# Substitutions in a nanobody directed at ribosomal protein eS24

The surface covered by this nanobody combined an acidic loop, a largely nonpolar helical patch and a proline-containing stretch near the C-terminus. It belonged to the small ribosomal subunit protein eS24 from the Asgard group. All structures and binding effects described here were computed, not measured.

Target sequence: MKIKVVEKKTNVLLDRLEVSFIVESEKETPKRLEVRSKLAALINYDENLVIIKGIHQETGNRKSKGMAHAYKTVDNLKHVEPEYLIKRNTPKAPKEKE

Starting nanobody: EVQLLESGGGEVQPGGSLRLSCAASGFTIGTNTMSWYRQAPGKQREWVSTIKSSGNTDYAESVKGRFTISRDNAKNTLYLQMSSLRAEDTAVYYCAKLFLGFGPDGYPYYEPYYWGQGTLVTVKP

Backbone model:
């Protein structure tokens, strides 16, 4: 999986980085949390403070376009981001048989 | 695929030193909050030390002044330098990648979601 950052824009009103990116995957549909981790490293933000808004697969070229928000603080992320996006970017607890 | 591989454990005498290593793959240590935990026989896993993406460190009271957490971002490797080891430090030591969560009241907390297999440290009585 390769990620290319297309555009970064600082939203000063919301104090966040807004990122457009492309994911190139030869074998598998990109997983949100794997994309989140790789993107955070590319933009040098704390992975826990990066929210993937969406990843949309393009027909016919094995590329997906995506959008993300990145924050400097936990408080700002919690205040600004909708809860459903936070949940989408939260790993599920490992399931145990009990 | 996140993987964490601990190494460097072994037997030491009281007062001895060891350096534990944790090789990480599938993510970048430098942009994450990382911790060491340990589990002594018959006890619950307990927190030992944390290094944040900023480089800020924190330690459990029982190990302050004796243990040092560090990382090498070029090697994507986390370390725990242990000195002045005591019998109560005998445990399996685990490297963990922490994830930020929010409780029912919206309070932030960090949870160890990904673990290594652990490396055994035995301090002889």
């Amino acid at each position: 999986m390769k990620i290319k950052v297309v555009e970064k824009k600082t939203n000063v009103l919301l104090d966040r980085l807004e990122v457009s990116f492309i994911v190139e995957s030869e074998k598998e549909t990109p997983k949100r949390l794997e994309v989140r981790s790789k993107l955070a490293a590319l933009i040098n933000y704390d992975e826990n403070l990066v929210i993937i808004k969406g990843i949309h697969q393009e027909t016919g070229n094995r590329k997906s376009k995506g959008m993300a928000h990145a924050y400097k603080t936990v408080d700002n992320l919690k205040h600004v981001e909708p809860e459903y996006l936070i949940k989408r970017n939260t790993p599920k607890a490992p399931k145990e048989k009990e | 695929e996140v993987q964490l591989l601990e190494s460097g454990g072994g037997e030491v005498q009281p007062g001895g030193s060891l350096r534990l290593s944790c090789a990480a793959s599938g993510f970048t240590i430098g942009t994450n909050t990382m911790s060491w935990y340990r589990q002594a026989p018959g006890k619950q896993r307990e927190w030992v030390s944390t290094i944040k993406s900023s480089g800020n460190t924190d330690y459990a009271e029982s190990v302050k002044g004796r243990f040092t957490i560090s990382r090498d971002n070029a090697k994507n490797t986390l370390y725990l330098q242990m000195s002045s080891l005591r019998a109560e430090d005998t445990a399996v030591y685990y490297c963990a990648k922490l994830f930020l969560g929010f409780g029912p009241d919206g309070y932030p907390y960090y949870e160890p979601y990904y673990w290594g297999q652990g490396t055994l440290v035995t301090v002889k009585p």

Residues are numbered sequentially along each chain, not by an antibody convention. In the starting model, binder T31, N32 and K97 converged on target E47, while binder S53 and L100 hydrogen-bonded to its neighbours D46 and N48. From CDR3, F102 lay against the helical patch, and F99 and Y113 against the C-terminal stretch. Each mutant was built from and compared with the incumbent, the best design up to that point.

## K52→Y + K97→R + Y107→T

This mutant was predicted to bind more tightly and became the incumbent. In CDR3, arginine preserved the salt bridge that lysine had made with target E47. Binder positions 52 and 107 had no steady contact before or after, although binder F99 gained one with target A93. These small differences did not reveal which substitution mattered.

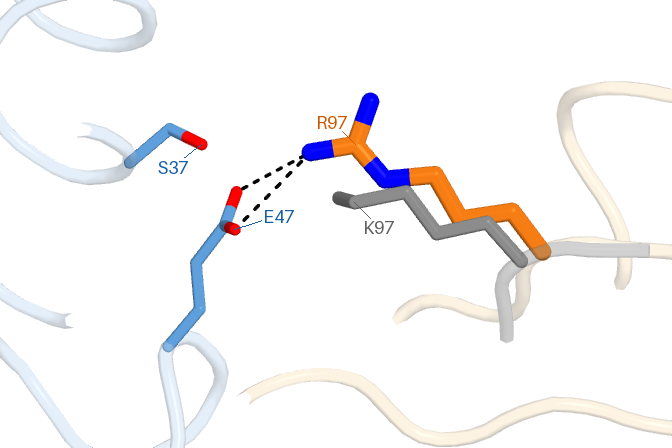
K97→R is shown near target S37 and E47, with the old side chain gray, the new one orange and target residues blue. In every panel, a dashed line is a polar contact in that particular model; the text goes by what most predictions agree on, which may be fewer bonds.

## N32→G + F99→R + E111→P

The combination was far inferior by the score and was discarded. No reliable binding geometry emerged. In the incumbent, CDR1 residue N32 had hydrogen-bonded to target E47, while in CDR3, F99 had covered target T90, P91 and A93, and E111 had also met A93. Deleting a hydrogen-bonding side chain, exchanging a ring for a charge and constraining the backbone could each have contributed.

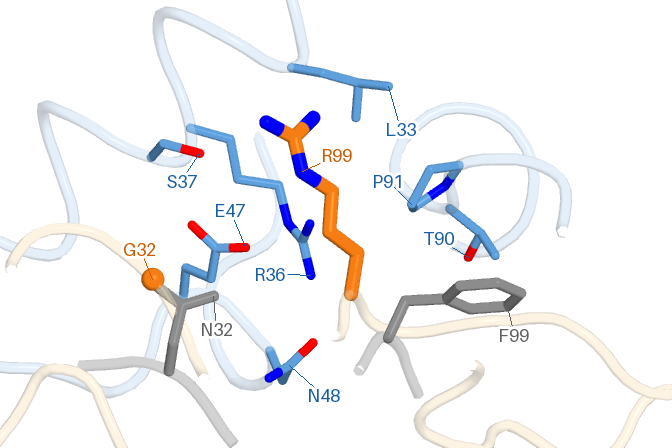
F99→R and N32→G appear with target residues including E47, T90 and P91.

## T31→F + F99→I

These substitutions were predicted to impair binding severely. In CDR1, F31 kept the backbone hydrogen bond to target E47 but lay against A41 and N44 instead of N44 and Y45. Binder T28 lost target A41, perhaps crowded out by the ring. In CDR3, isoleucine retained only P91 of phenylalanine's target partners, and F102 lost target L77.

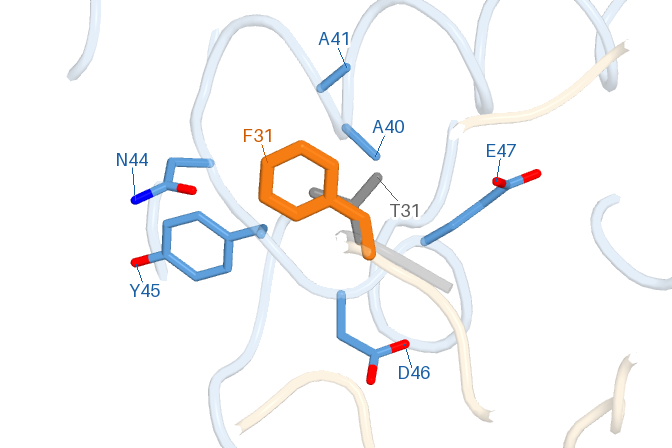
T31→F is shown beside target A41, N44, Y45 and E47.

## T33→V + R97→K

The pair was predicted to bind much more weakly than the incumbent. CDR1 position 33 still only grazed target D46 and N48, and lysine maintained the salt bridge to E47. Elsewhere, binder Y113 gained target A93 and binder F102 lost target L77. The contacts did not explain so large a decline.

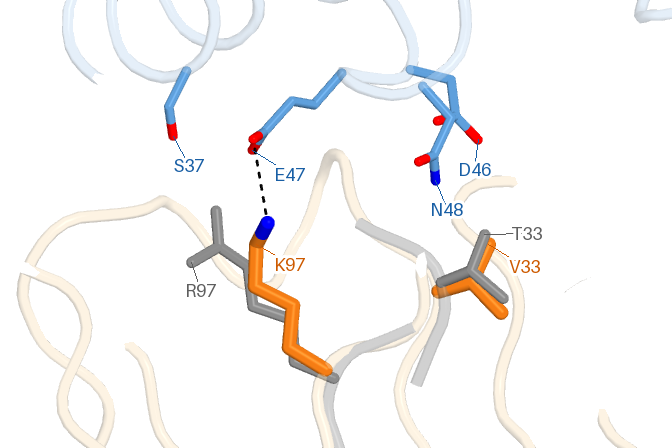
R97→K and T33→V appear near target S37, D46, E47 and N48.

## T31→L + F102→N + E111→Y

By the score, this mutant was far inferior, and it could not be placed on the target with confidence. Binder F102 had rested on target V74, L77, K78 and I86, a mostly nonpolar surface that a small, polar asparagine would probably cover poorly. However, the binder side chains facing target N44, Y45 and A93 changed too, so the cause remained unresolved.

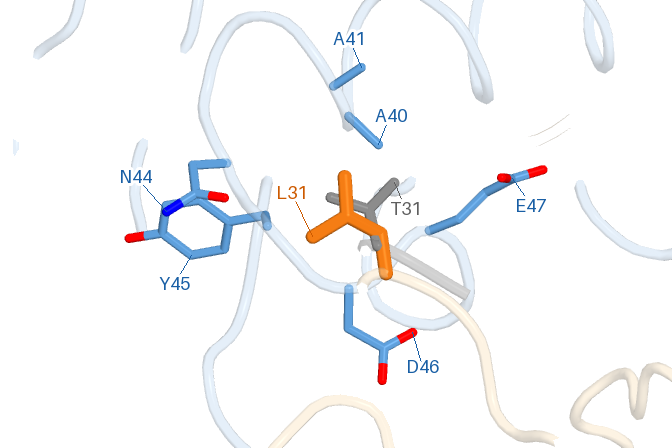
T31→L is shown with target A40, A41 and N44 through E47.

## T33→V + G101→Y

Together these were predicted to improve binding, and both were carried forward. CDR3 residue G101 had made no lasting contact, whereas tyrosine lay against target T90 and hydrogen-bonded to the backbone of P91. Binder F99 gave up target T90 and A93, and binder V33 stayed peripheral. A ring tipped with a hydroxyl plausibly suited this accessible backbone, although the tyrosine was not tested alone.

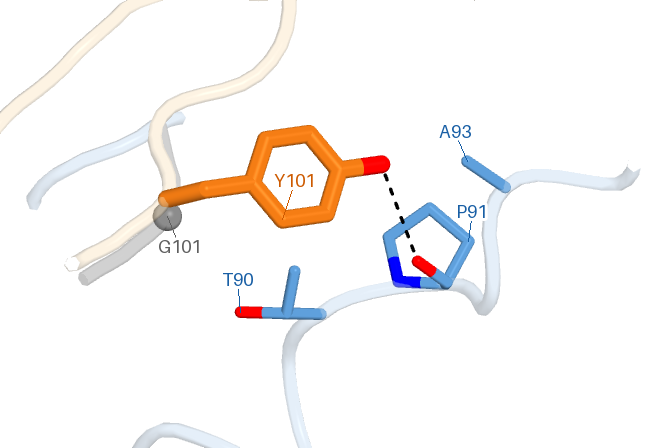
G101→Y appears beside target T90, P91 and A93.

## T31→S + N32→K + S53→N

Much weaker binding was predicted, leaving the incumbent in place. Binder K32 hydrogen-bonded to target S37 instead of E47, and N53 in CDR2 touched target D46 without serine's hydrogen bond. Binder S31 kept its backbone bond but shifted from target N44 and Y45 to A40. New contacts elsewhere apparently did not compensate for those lost on the acidic loop.

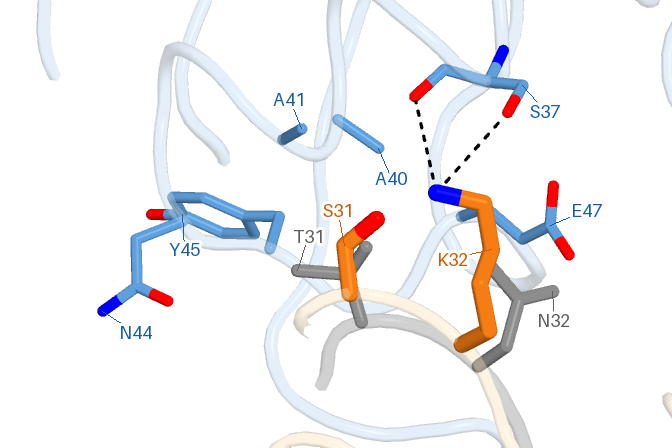
T31→S and N32→K are shown with target residues including S37, A40 and E47.

## F99→L + F102→L

The double leucine mutant was inferior by the score. Binder L99 still met target P91, but binder L102 touched target E83 and I86, abandoning V74, L77 and K78. Although binder P108 picked up K78, the result suggested that a smaller hydrophobic side chain could not span the helical patch as phenylalanine had.

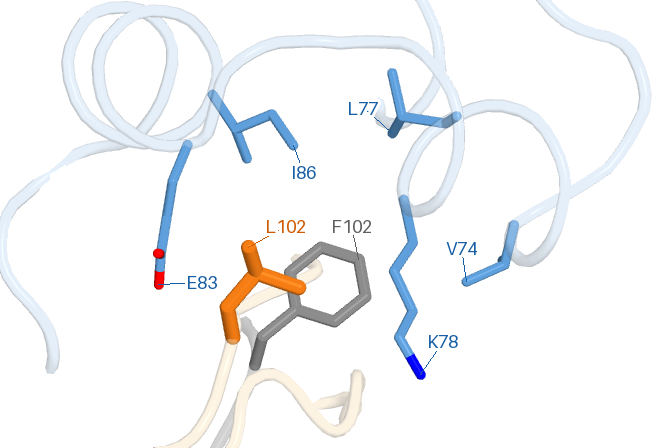
F102→L appears among target V74, L77, K78, E83 and I86.

## N32→D + L100→D + Y109→W

This set was predicted to impair binding greatly and yielded no dependable model of the complex. Binder N32 had bonded to target E47, and binder L100 had lain against target N48 and V74. Two new carboxylates near an acidic loop probably brought repulsion, and one replaced a nonpolar contact. Binder Y109 had only brushed target E96.

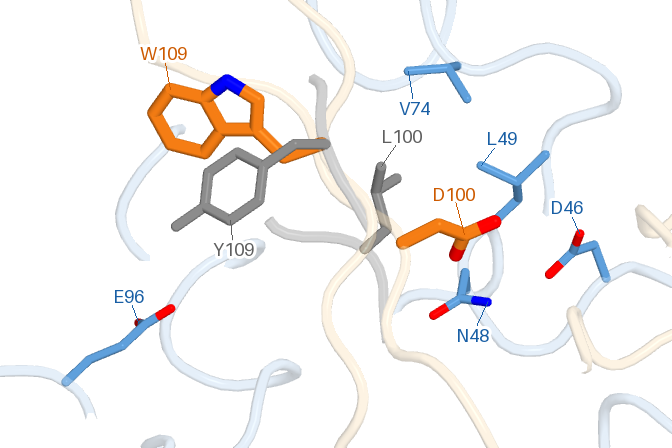
L100→D and Y109→W are laid onto the incumbent's pose, with target D46, N48, L49, V74 and E96.

## R97→K + G103→S

Superior by the score, this mutant became the incumbent. The restored lysine kept the salt bridge to target E47, CDR3 position 103 remained without a steady partner, and binder F102 lost target L77. The contacts offered no clear reason for the gain. T33→V and R97→K had fared badly as a pair, yet both were now retained, suggesting that their effects depended on the surrounding sequence.

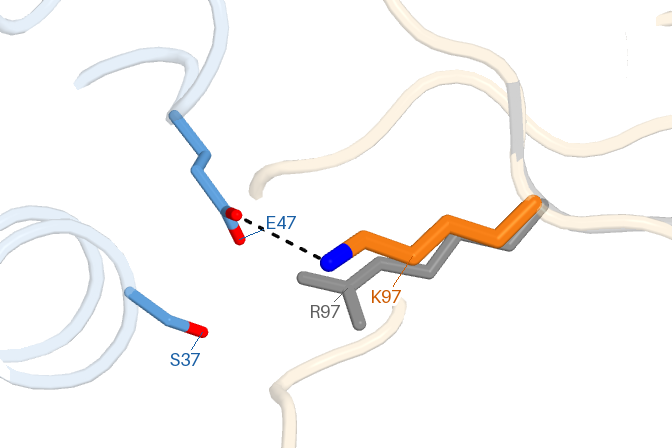
R97→K is shown near target S37 and E47.

## L98→R + F102→M + E111→R

These CDR3 substitutions were predicted to weaken binding. Binder R98 made a backbone hydrogen bond to target N48, and binder R111 bonded to the backbone of target P94, where glutamate had simply rested. Methionine kept target K78 and I86 but lost V74. Poorer coverage of the helical patch may have outweighed the added polar contacts.

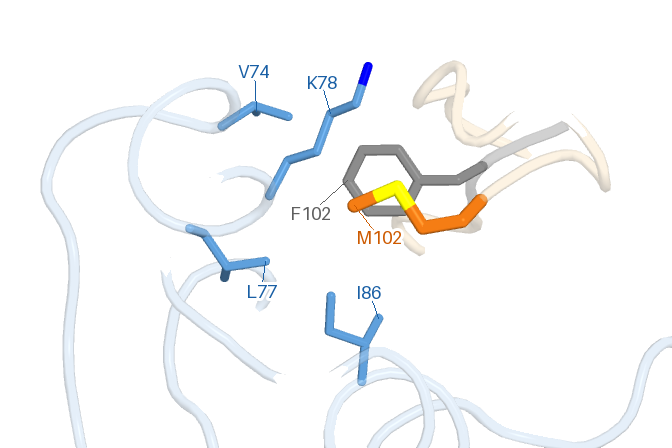
F102→M appears with target V74, L77, K78 and I86.

## T28→R + F99→N

The mutant was inferior to the incumbent by the score. Both new side chains kept their predecessors' partners, binder R28 on target A41 and binder N99 on target P91. However, binder Y101 lost its hydrogen bond to P91, possibly because the ring at position 99 had helped to organize that part of CDR3.

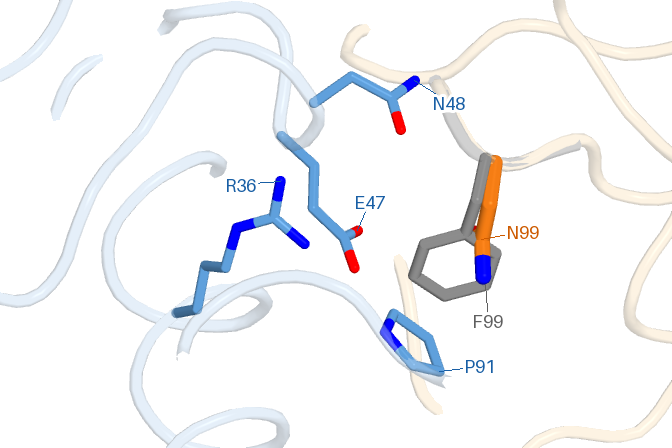
F99→N is shown among target R36, E47, N48 and P91.

## F27→Y + F99→G + Y113→W

With these substitutions, the nanobody was predicted to bind more weakly. Glycine surrendered the contact with target P91, and binder Y101 lay against that proline without its hydrogen bond. The larger binder W113 met target L33 and P91 rather than P91 and P94, while CDR1 position 27 stayed marginal. A disturbed fit along the C-terminal stretch was a plausible cause.

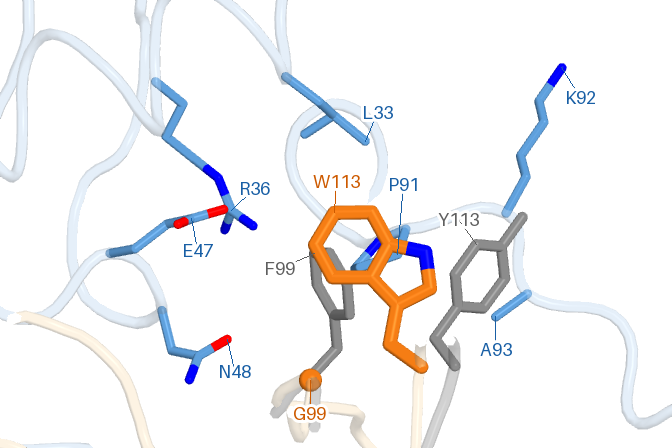
Y113→W and F99→G appear with target residues including L33, N48 and P91.

## F99→H + L100→I

This pair was predicted to impair binding. Histidine kept target P91, added N48 and T90, and hydrogen-bonded to R36, while isoleucine reproduced leucine's contacts. Binder E111 lost target P94. The contacts did not readily account for the decline, a reminder that touching more residues need not improve a design.

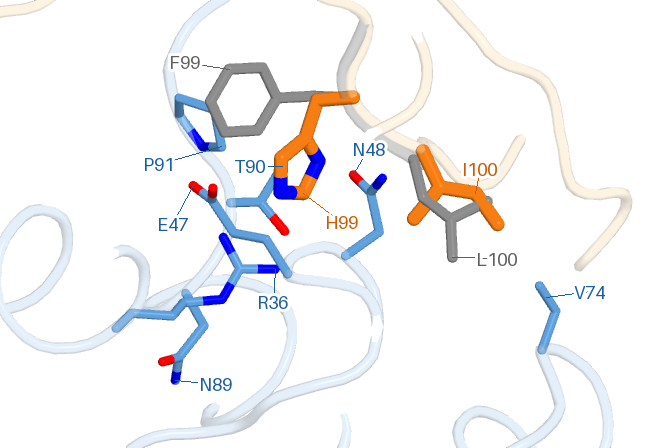
F99→H and L100→I are shown with target residues including R36, N48, V74 and P91.

## F27→P + N32→S

Weaker binding was predicted for this CDR1 mutant. Serine preserved the hydrogen bond to target E47 but lacked asparagine's close packing against it. Proline met target S37 and K38, where phenylalanine had only skimmed the surface. Either a looser fit around E47 or a stiffened binder loop could have been responsible.

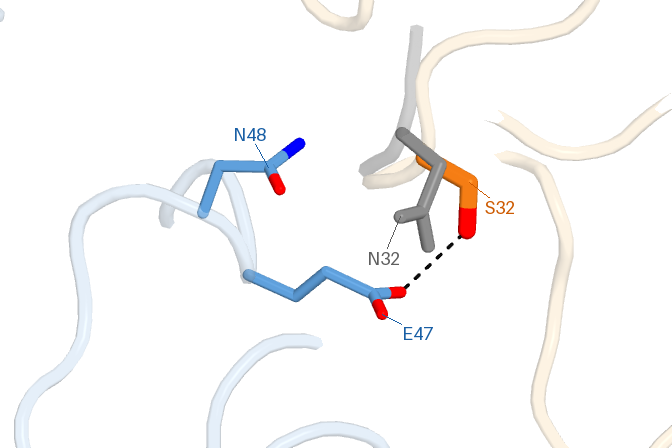
N32→S appears beside target E47 and N48.

## T28→M + K97→Y + G106→Y

The score placed this mutant far below the incumbent. Binder Y97 replaced the salt bridge to target E47 with a hydrogen bond, and binder Y101 lost its bond to target P91. Binder M28 still met target A41, and binder Y106 engaged target K78 and E83, where glycine had scarcely reached. Losing the positive charge beside E47 probably cost more than the new packing returned.

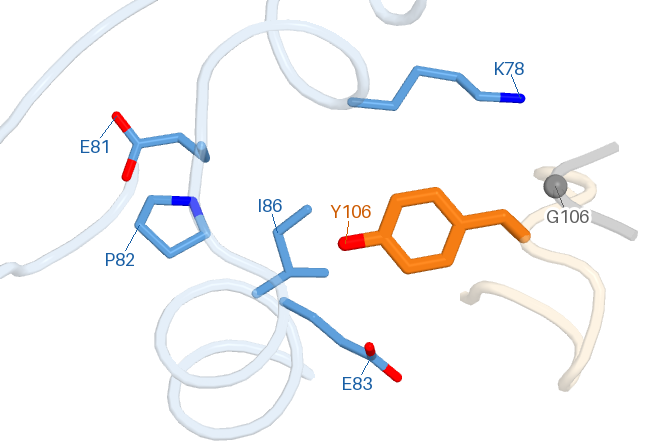
G106→Y is shown with target K78, E81, P82, E83 and I86.

## Y101→F + Y113→A

These substitutions were predicted to weaken binding sharply. Binder F101 still covered target T90 and A93 but had no hydroxyl for the backbone of P91. Alanine hardly reached target P91 and P94, against which binder Y113 had lain. Aromatic rings generally pack well on prolines, so both losses may have mattered.

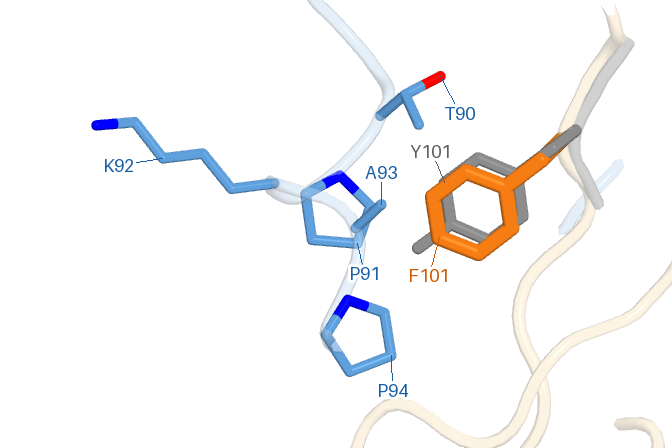
Y101→F appears alongside target T90 through P94.

## S53→M + F102→L + P112→R

This mutant was far inferior by the score, and its position on the target was uncertain. Methionine removed the hydroxyl that binder S53 had presented to target D46, and leucine again replaced the ring on the helical patch. Binder P112 had made little contact, though it may have shaped CDR3. Their separate effects could not be distinguished.

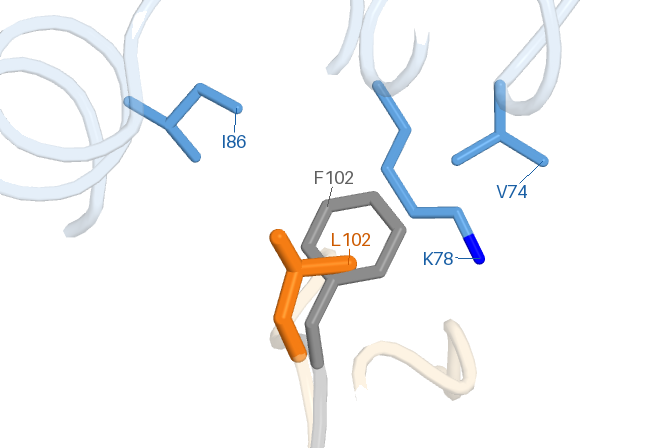
F102→L is shown with target V74, K78 and I86.

## The resulting design and the target's preferences

The best design carried T33→V + K52→Y + G101→Y + G103→S + Y107→T, with position 97 returned to lysine. It was predicted to bind far more tightly than the starting nanobody, and its interface was modelled with confidence.

Final nanobody: EVQLLESGGGEVQPGGSLRLSCAASGFTIGTNVMSWYRQAPGKQREWVSTIYSSGNTDYAESVKGRFTISRDNAKNTLYLQMSSLRAEDTAVYYCAKLFLYFSPDGTPYYEPYYWGQGTLVTVKP

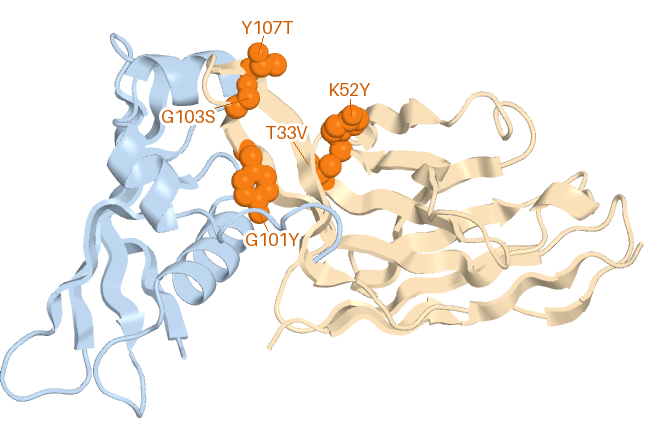
The whole complex is shown with the target pale blue, the binder pale orange and side chains that differ from the start as orange spheres.

On the acidic loop, the predictions favored lysine or arginine at binder position 97, facing target E47, supported by the compact hydrogen-bonding binder residues T31, N32 and S53. On the helical patch they favored the nonpolar binder L100 and the full ring of F102. Along the target's C-terminal stretch they favored the binder aromatics F99, Y101 and Y113, with Y101 bonding to the target backbone.

Because substitutions were always combined, these preferences remained inferences. The predictions argued against adding acidic side chains near the acidic loop, enlarging binder positions 31 and 53, neutralizing position 97 or replacing the interface rings, even when new contacts appeared in exchange.